Scientist: The target is a beta/gamma crystallin from Bosea: MIKAIYALMLLLAGAQLAQAQFVQPRLNVNAGKATPIRSFFNCQTDAIQAVSGTASHGSISTRQVTQYRCGNRTQRAVVADYTRHPGYRGPDEAFIYWGGNAQIRVHLNVQ

The starting nanobody, numbered sequentially like the target, is: EVQLVESGGGVVQPGGSLRLSCVASRIPSIPLYMAWYRQTPGNQRDWLATIAVGGTASYADSVKGRFTVSRDNAKNTVYLQMNSLRPEDTALYYCRDEDRDYWGQGTLVTVSS

Co-folded model of the target and the binder:
Amino acid sequence: MIKAIYALMLLLAGAQLAQAQFVQPRLNVNAGKATPIRSFFNCQTDAIQAVSGTASHGSISTRQVTQYRCGNRTQRAVVADYTRHPGYRGPDEAFIYWGGNAQIRVHLNVQ
Amino acid sequence: EVQLVESGGGVVQPGGSLRLSCVASRIPSIPLYMAWYRQTPGNQRDWLATIAVGGTASYADSVKGRFTVSRDNAKNTVYLQMNSLRPEDTALYYCRDEDRDYWGQGTLVTVSS
């Protein structure tokens, strides 16, 4: 239990600190349709990753796919998609949670 | 827009070495997985190596032991060290953000005497 908590804190802190070390542009998102943000997969296993997320001016949904990744032409993956709230244009921020405990912050520009 | 720019390609003799770099700019978050692929004319891009954000790497059998992938997360840069190069390594080399499916434009490696 304690080791799992430390691993979670390290993963979250590492991902957040790495993002904060760069001035990163916003990912451009076209209004009116779901836009894939990124894929989640495990190169050592073919396990489906648990993925969820929130956004301030939109929503995060997921879909299971197979993709060519890690030398595997049928790597199972979960794609996180972003859909804006109706009528919203401008900057947004999403948080995607994956693998049970890891968190990724994504900067978006809804056009 | 996200851009991946490869560099370090060139002409080298068999048995030689090259180090490729891939600089990512305008990415909205650090990639969990970056990869190298190569392509010869008339063929699909072939996977060579993948590196996780934590540094764990995997390799295609054709390059294992000769190529080493590494990354510098502070510089948003991925490297491919290529040793013991052979004529069949001649190809256009691409880096790929595997999380978001972005590709660079490629850097040409030619191995010939």

Colleague: All structures and outcomes here are computed predictions, not measurements.

Scientist: Relative to the starting design, our first reference, do I30→L, Y33→L and D99→E make a tighter or a looser binder?

Colleague: Far looser, by prediction, with no reliable pose. In the reference, CDR1's I30 only grazes the target, but Y33 packs against target F41 and C43 and hydrogen-bonds to C43's backbone, which leucine's side chain cannot do. CDR3's D99 forms a salt bridge with target R38. The replacements' effects can't be separated.

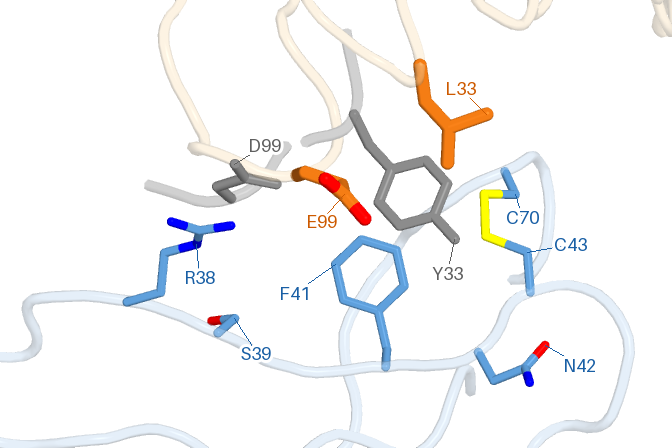
D99→E and Y33→L near target R38, F41 and C43, with old side chains gray, new ones orange and target residues blue. Each close-up shows one of several predicted models, with close polar atoms joined by dashes; the text counts only contacts that most of the models share.

Scientist: Do I30→L and D99→N make it a weaker binder?

Colleague: Yes, much weaker in the model, which finds no convincing pose. Asparagine keeps aspartate's size but lacks the charge that pairs with target R38, a plausible cause, though I30 changes too.

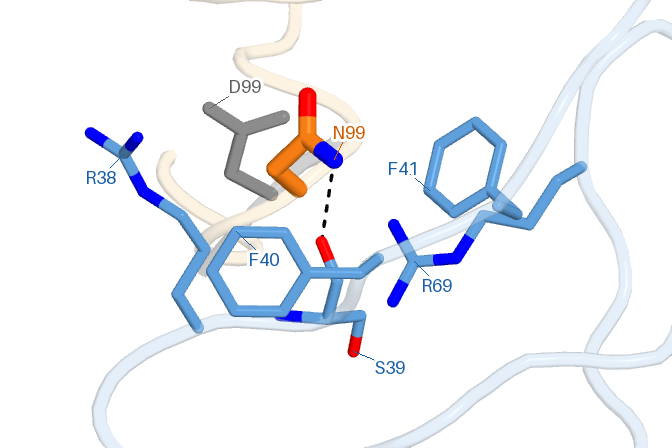
D99→N near target R38, S39 and R69.

Scientist: What would you expect S29→G and L32→Q, in CDR1, to do to binding?

Colleague: Probably strengthen it, so both carry forward into a new reference. Glycine gives up serine's hydrogen bond to target R38. Leucine packed against target R38, F40, W98 and I104, while polar glutamine keeps only W98. The pose shifts, and binder E98 trades a hydrogen bond to target C70's backbone for a salt bridge with target R69. The local losses don't explain the gain; the shift might.

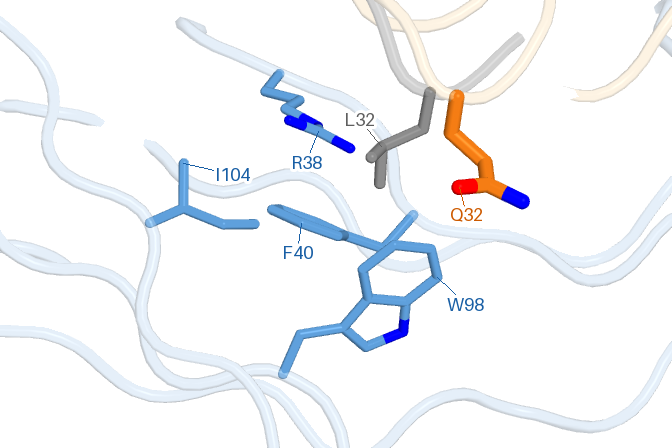
L32→Q beside target R38, F40, W98 and I104.

Scientist: Do P28→T and D99→E make it bind better?

Colleague: No, predicted binding is far worse. Position 28 in CDR1 goes from brushing target P25 to packing on V23. Glutamate keeps the salt bridge to target R38 and reaches F41, but the packing on R38 and a backbone-to-backbone hydrogen bond with S39 disappear. Binder E98 also swaps its salt bridge back for the C70 bond. The longer acid may fit poorly in this setting.

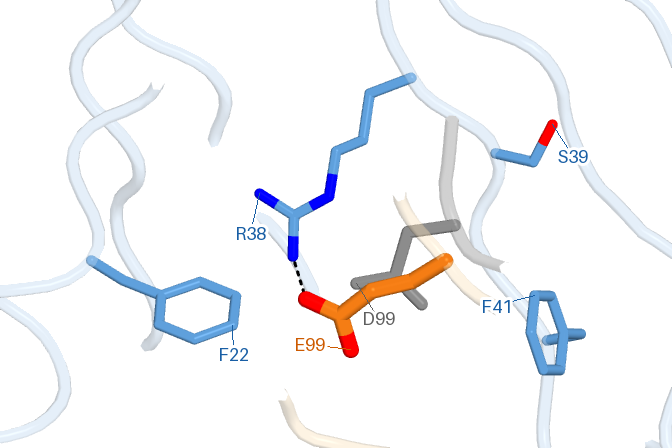
D99→E near target R38, S39 and F41.

Scientist: Is the variant with P28→N and R100→S tighter or looser?

Colleague: Looser, as modelled. N28 picks up target V106. Serine in CDR3 removes a positive charge near target R38, but also arginine's packing there, and only skims target I37. Binder Q32 loses target W98, and framework W47 loses target Y68. The lost packing may outweigh any relief of repulsion.

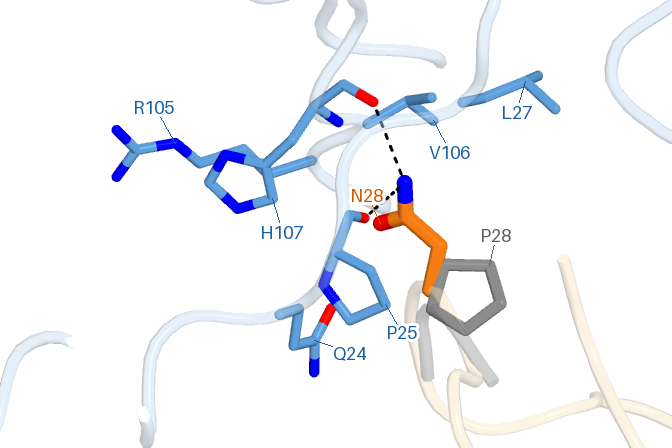
P28→N near target P25 and V106.

Scientist: Do I27→F and T50→N weaken binding?

Colleague: Yes, it is predicted to weaken. Before and after, CDR1's position 27 hardly meets target P25, and CDR2's position 50 hardly meets target C43 and C70. Binder R96 gains packing on target R69, while binder E98 exchanges its R69 salt bridge for the C70 backbone bond, so any cost looks indirect.

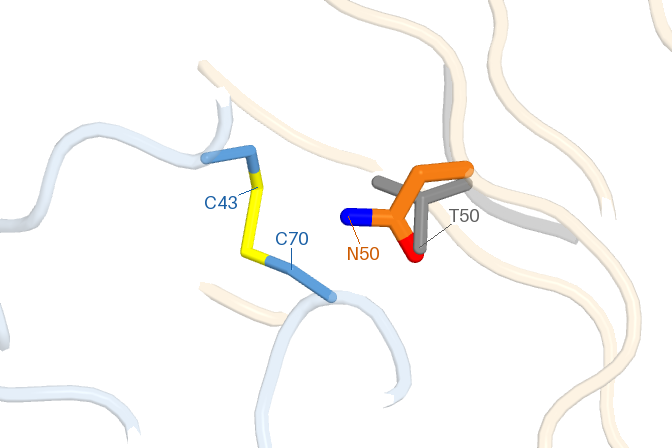
T50→N beside target C43 and C70.

Scientist: What should P28→I, R96→Y and D101→Y do to binding strength?

Colleague: Probably weaken it greatly, and no dependable pose emerges. P28 has little contact to lose. In CDR3, however, R96 hydrogen-bonds to target Y68's backbone and D101 forms a salt bridge with target R69. Bulky, neutral tyrosines may serve neither role.

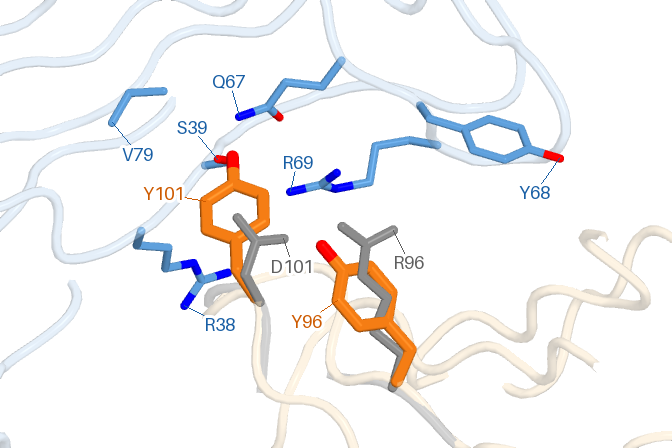
D101→Y and R96→Y laid onto the earlier pose, near target Y68 and R69.

Scientist: Does binding improve with R26→W and E98→Y?

Colleague: No, computed binding drops sharply, without a credible pose. CDR1's R26 only brushes target P25, whereas CDR3's E98 holds target R69 through packing, a backbone hydrogen bond and a salt bridge. Losing that acid seems the likelier cause.

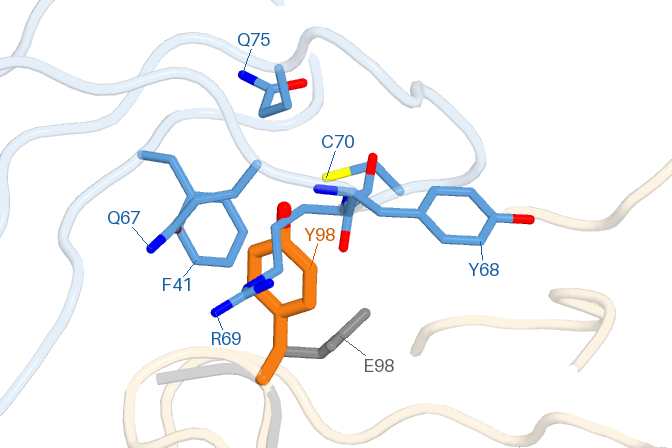
E98→Y laid onto the earlier pose, near target F41, R69 and C70.

Scientist: Tighter or looser with P28→F, T56→H and R96→D?

Colleague: Much looser in the prediction, with the pose unresolved. P28 and CDR2's T56 sit at the fringe, by target P25 and Q44. Aspartate at 96 might seem to suit target R69, but it cannot donate arginine's hydrogen bond to the Y68 backbone.

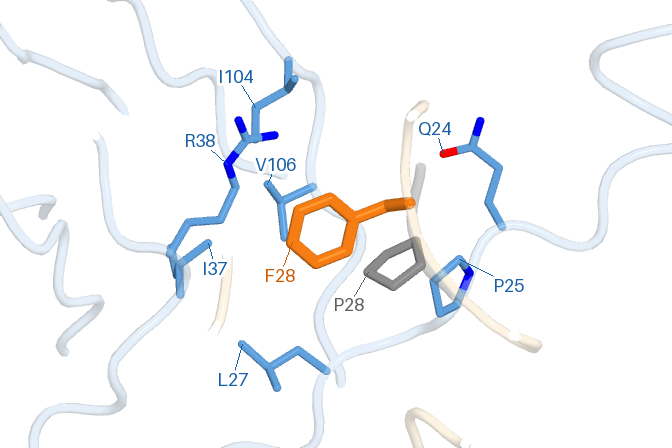
P28→F near target Q24, P25 and V106.

Scientist: Do I27→A, T50→K and R96→P give a weaker binder?

Colleague: Yes, a far weaker one is predicted, with no trustworthy placement. I27 contributes little contact. Lysine puts a long, charged chain where threonine just grazes target C43 and C70. Proline removes the donor to target Y68 and constrains the backbone. Either could hurt.

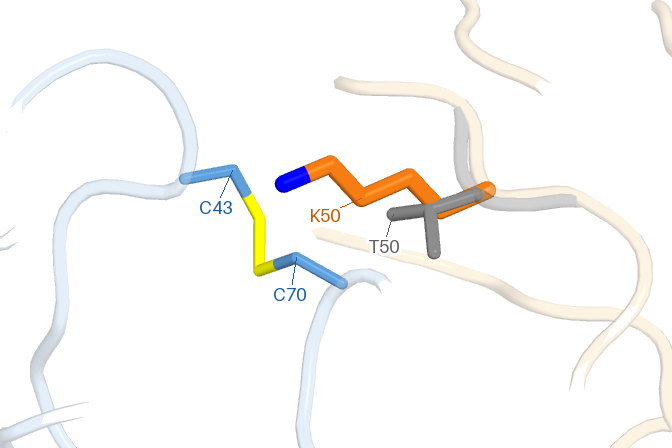
T50→K laid onto the earlier pose, beside target C43 and C70.

Scientist: What do you expect from R96→L and R100→P?

Colleague: Probably much weaker binding; the model settles on no pose. The reference arginines lie near target R69 and R38, so removing them might ease repulsion. But they also supply the hydrogen bond to target Y68 and packing on R38, and proline may distort CDR3.

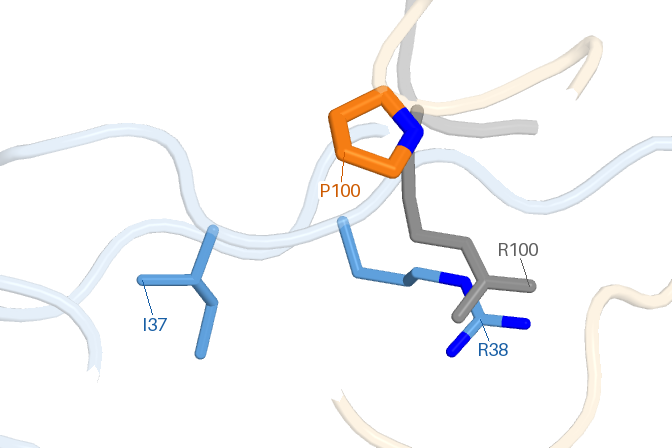
R100→P beside target I37 and R38.

Scientist: Do Y33→F and R96→N help it bind?

Colleague: No, predicted binding is far poorer, and the pose is uncertain. Phenylalanine keeps the ring that meets target F41 but lacks the hydroxyl for bonding to C43's backbone. Asparagine can donate a hydrogen bond, yet may be too short to reach target Y68.

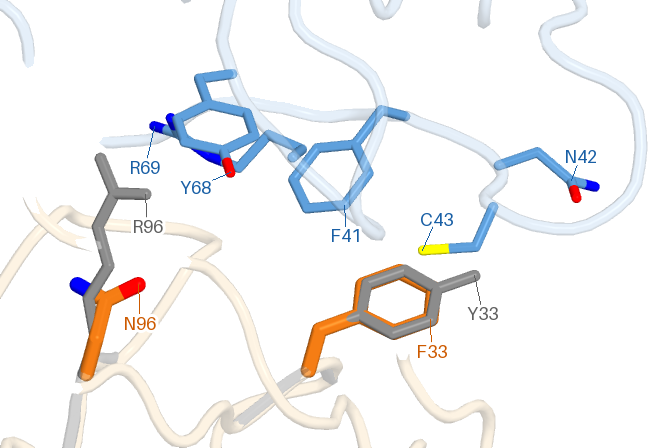
Y33→F and R96→N laid onto the earlier pose, near target F41, C43 and Y68.

Scientist: Is the R96→W, E98→L variant tighter or looser?

Colleague: Far looser, as computed, with no clear pose. Hydrophobic side chains replace the residues that bond to target Y68 and R69. That suggests this loop, with its available backbone groups and positive charge, prefers polar partners.

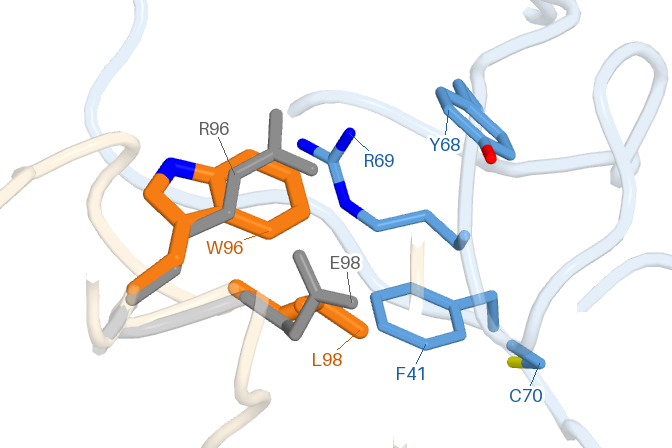
E98→L and R96→W laid onto the earlier pose, near target Y68, R69 and C70.

Scientist: Do I27→P, R96→E and D101→N weaken it?

Colleague: Yes, greatly, according to the model. Position 27 stays marginal, by target P25. E96 loses the bond to target Y68 and scarcely reaches R69, despite its opposite charge. N101 loses its salt bridge to R69, as does binder E98, which regains target C70's backbone. Leaving R69 without those partners may be the cost.

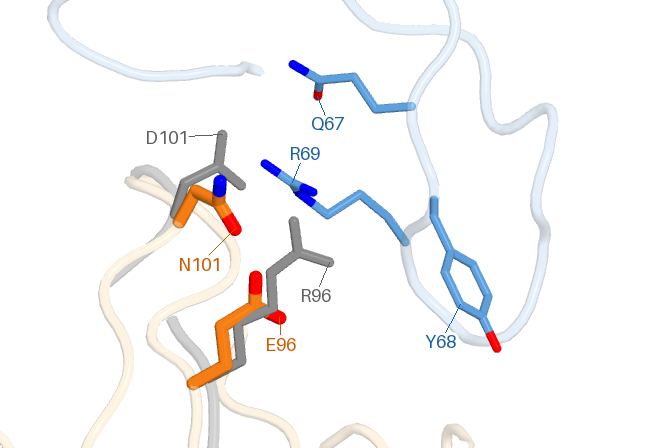
R96→E and D101→N near target Y68 and R69.

Scientist: How would R26→Y, Y33→L and D99→Q affect binding?

Colleague: They would probably weaken it severely, leaving no reliable pose. R26 is peripheral, but leucine drops the ring and hydroxyl that engage target F41 and C43, and neutral glutamine cannot form a salt bridge with target R38.

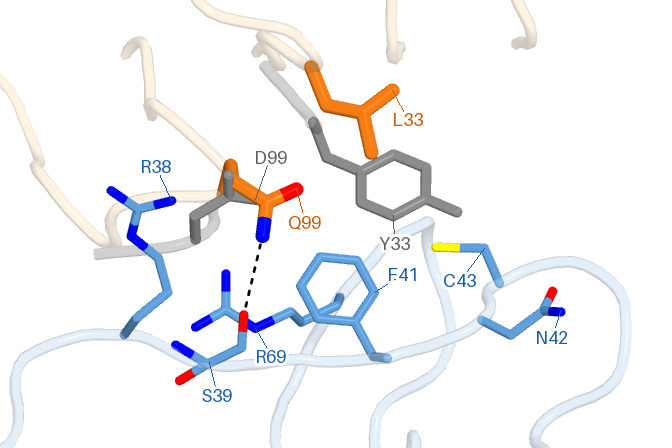
D99→Q and Y33→L near target R38, F41 and C43.

Scientist: Does it bind better with Y33→L, R96→L and D101→P?

Colleague: No, it is modelled as far worse, with no convincing placement. Nonpolar residues replace the side chains that hydrogen-bond to the backbone of target C43 and Y68, and the acid that pairs with target R69. Any of these could matter.

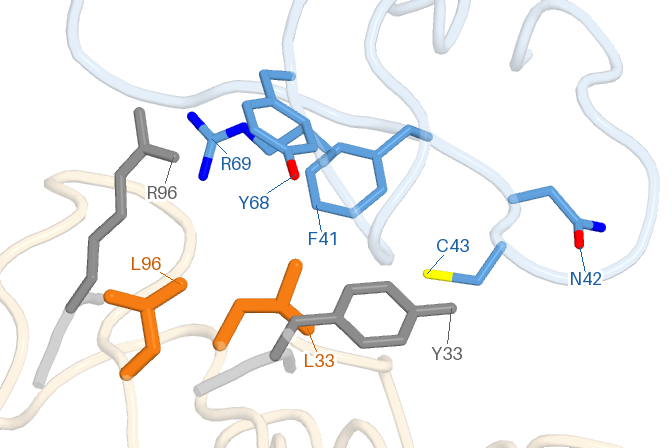
Y33→L and R96→L near target F41, C43 and Y68.

Scientist: Tighter or looser with Q32→L, T56→S and D99→E?

Colleague: Tighter, by prediction, and this becomes the reference. The restored leucine again packs on target R38, F40 and I104 as well as W98, a largely hydrophobic patch. S56 loses threonine's faint touch on target Q44. E99 keeps the salt bridge and packing with target R38, packs on S39 and bonds to its backbone, and uses its own backbone to bond to R69.

The pose shifts: binder I30's backbone bonds to target R38, and binder Y33 leaves target C43 to pack on F40 and bond to F41's backbone. Binder W47 loses target Y68. Since D99→E also appears in two much poorer variants, its value may depend on the surrounding residues and pose.

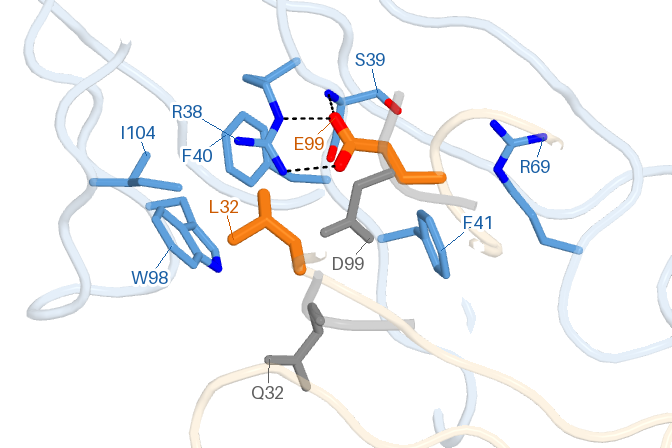
D99→E and Q32→L near target R38, S39, F40 and W98.

Scientist: Do L32→F, R96→T and E99→N make it weaker?

Colleague: Yes, far weaker in the prediction, with no dependable pose. Phenylalanine may crowd leucine's patch around target F40 and W98, threonine is probably too short to reach target Y68, and asparagine lacks the charge for target R38.

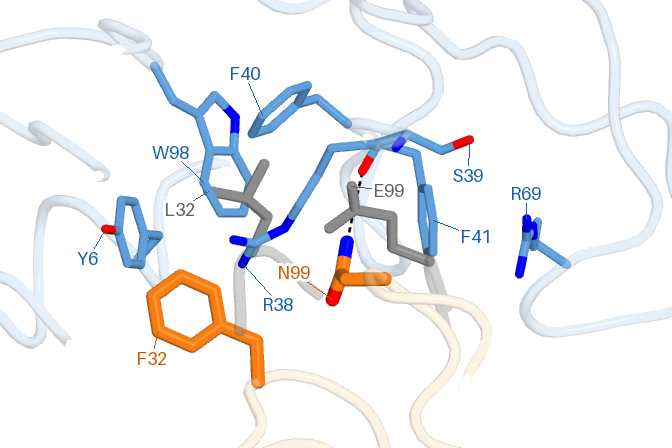
E99→N and L32→F near target R38, F40 and W98.

Scientist: Which design is best overall?

Colleague: The one carrying S29→G, T56→S and D99→E, with leucine back at 32. It is predicted to bind far better than the start, with moderate confidence in the interface. Its sequence is: EVQLVESGGGVVQPGGSLRLSCVASRIPGIPLYMAWYRQTPGNQRDWLATIAVGGSASYADSVKGRFTVSRDNAKNTVYLQMNSLRPEDTALYYCRDEERDYWGQGTLVTVSS

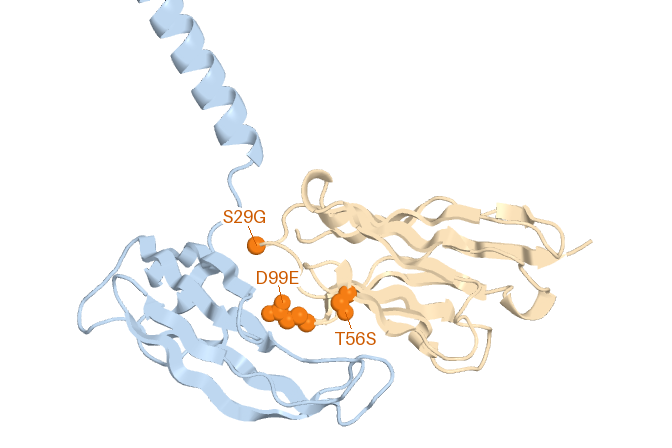
The final complex, target pale blue and binder pale orange, with side chains that differ from the start as orange spheres.

Scientist: What does this target want from a binder?

Colleague: The predictions favor CDR3 acids facing its arginines: glutamate at 99 for target R38, in the final setting, and E98 against target R69 and C70's backbone. They also favor keeping R96 as a long hydrogen-bond donor to target Y68, despite the like charge nearby.

In CDR1, they favor Y33, whose ring and hydroxyl suit target F40 and F41, and leucine at 32 against target F40, W98 and I104, though glutamine also features in an improved design. Framework W47 covers target C70 and G71, while CDR2's T50, V53 and A57 meet target C43, W98 and Q44, respectively.

Avoid neutralizing 98, 99 or 101, or replacing Y33, R96 or R100. Every such variant is predicted to bind worse, although each carries other replacements, so no single position's role is proven.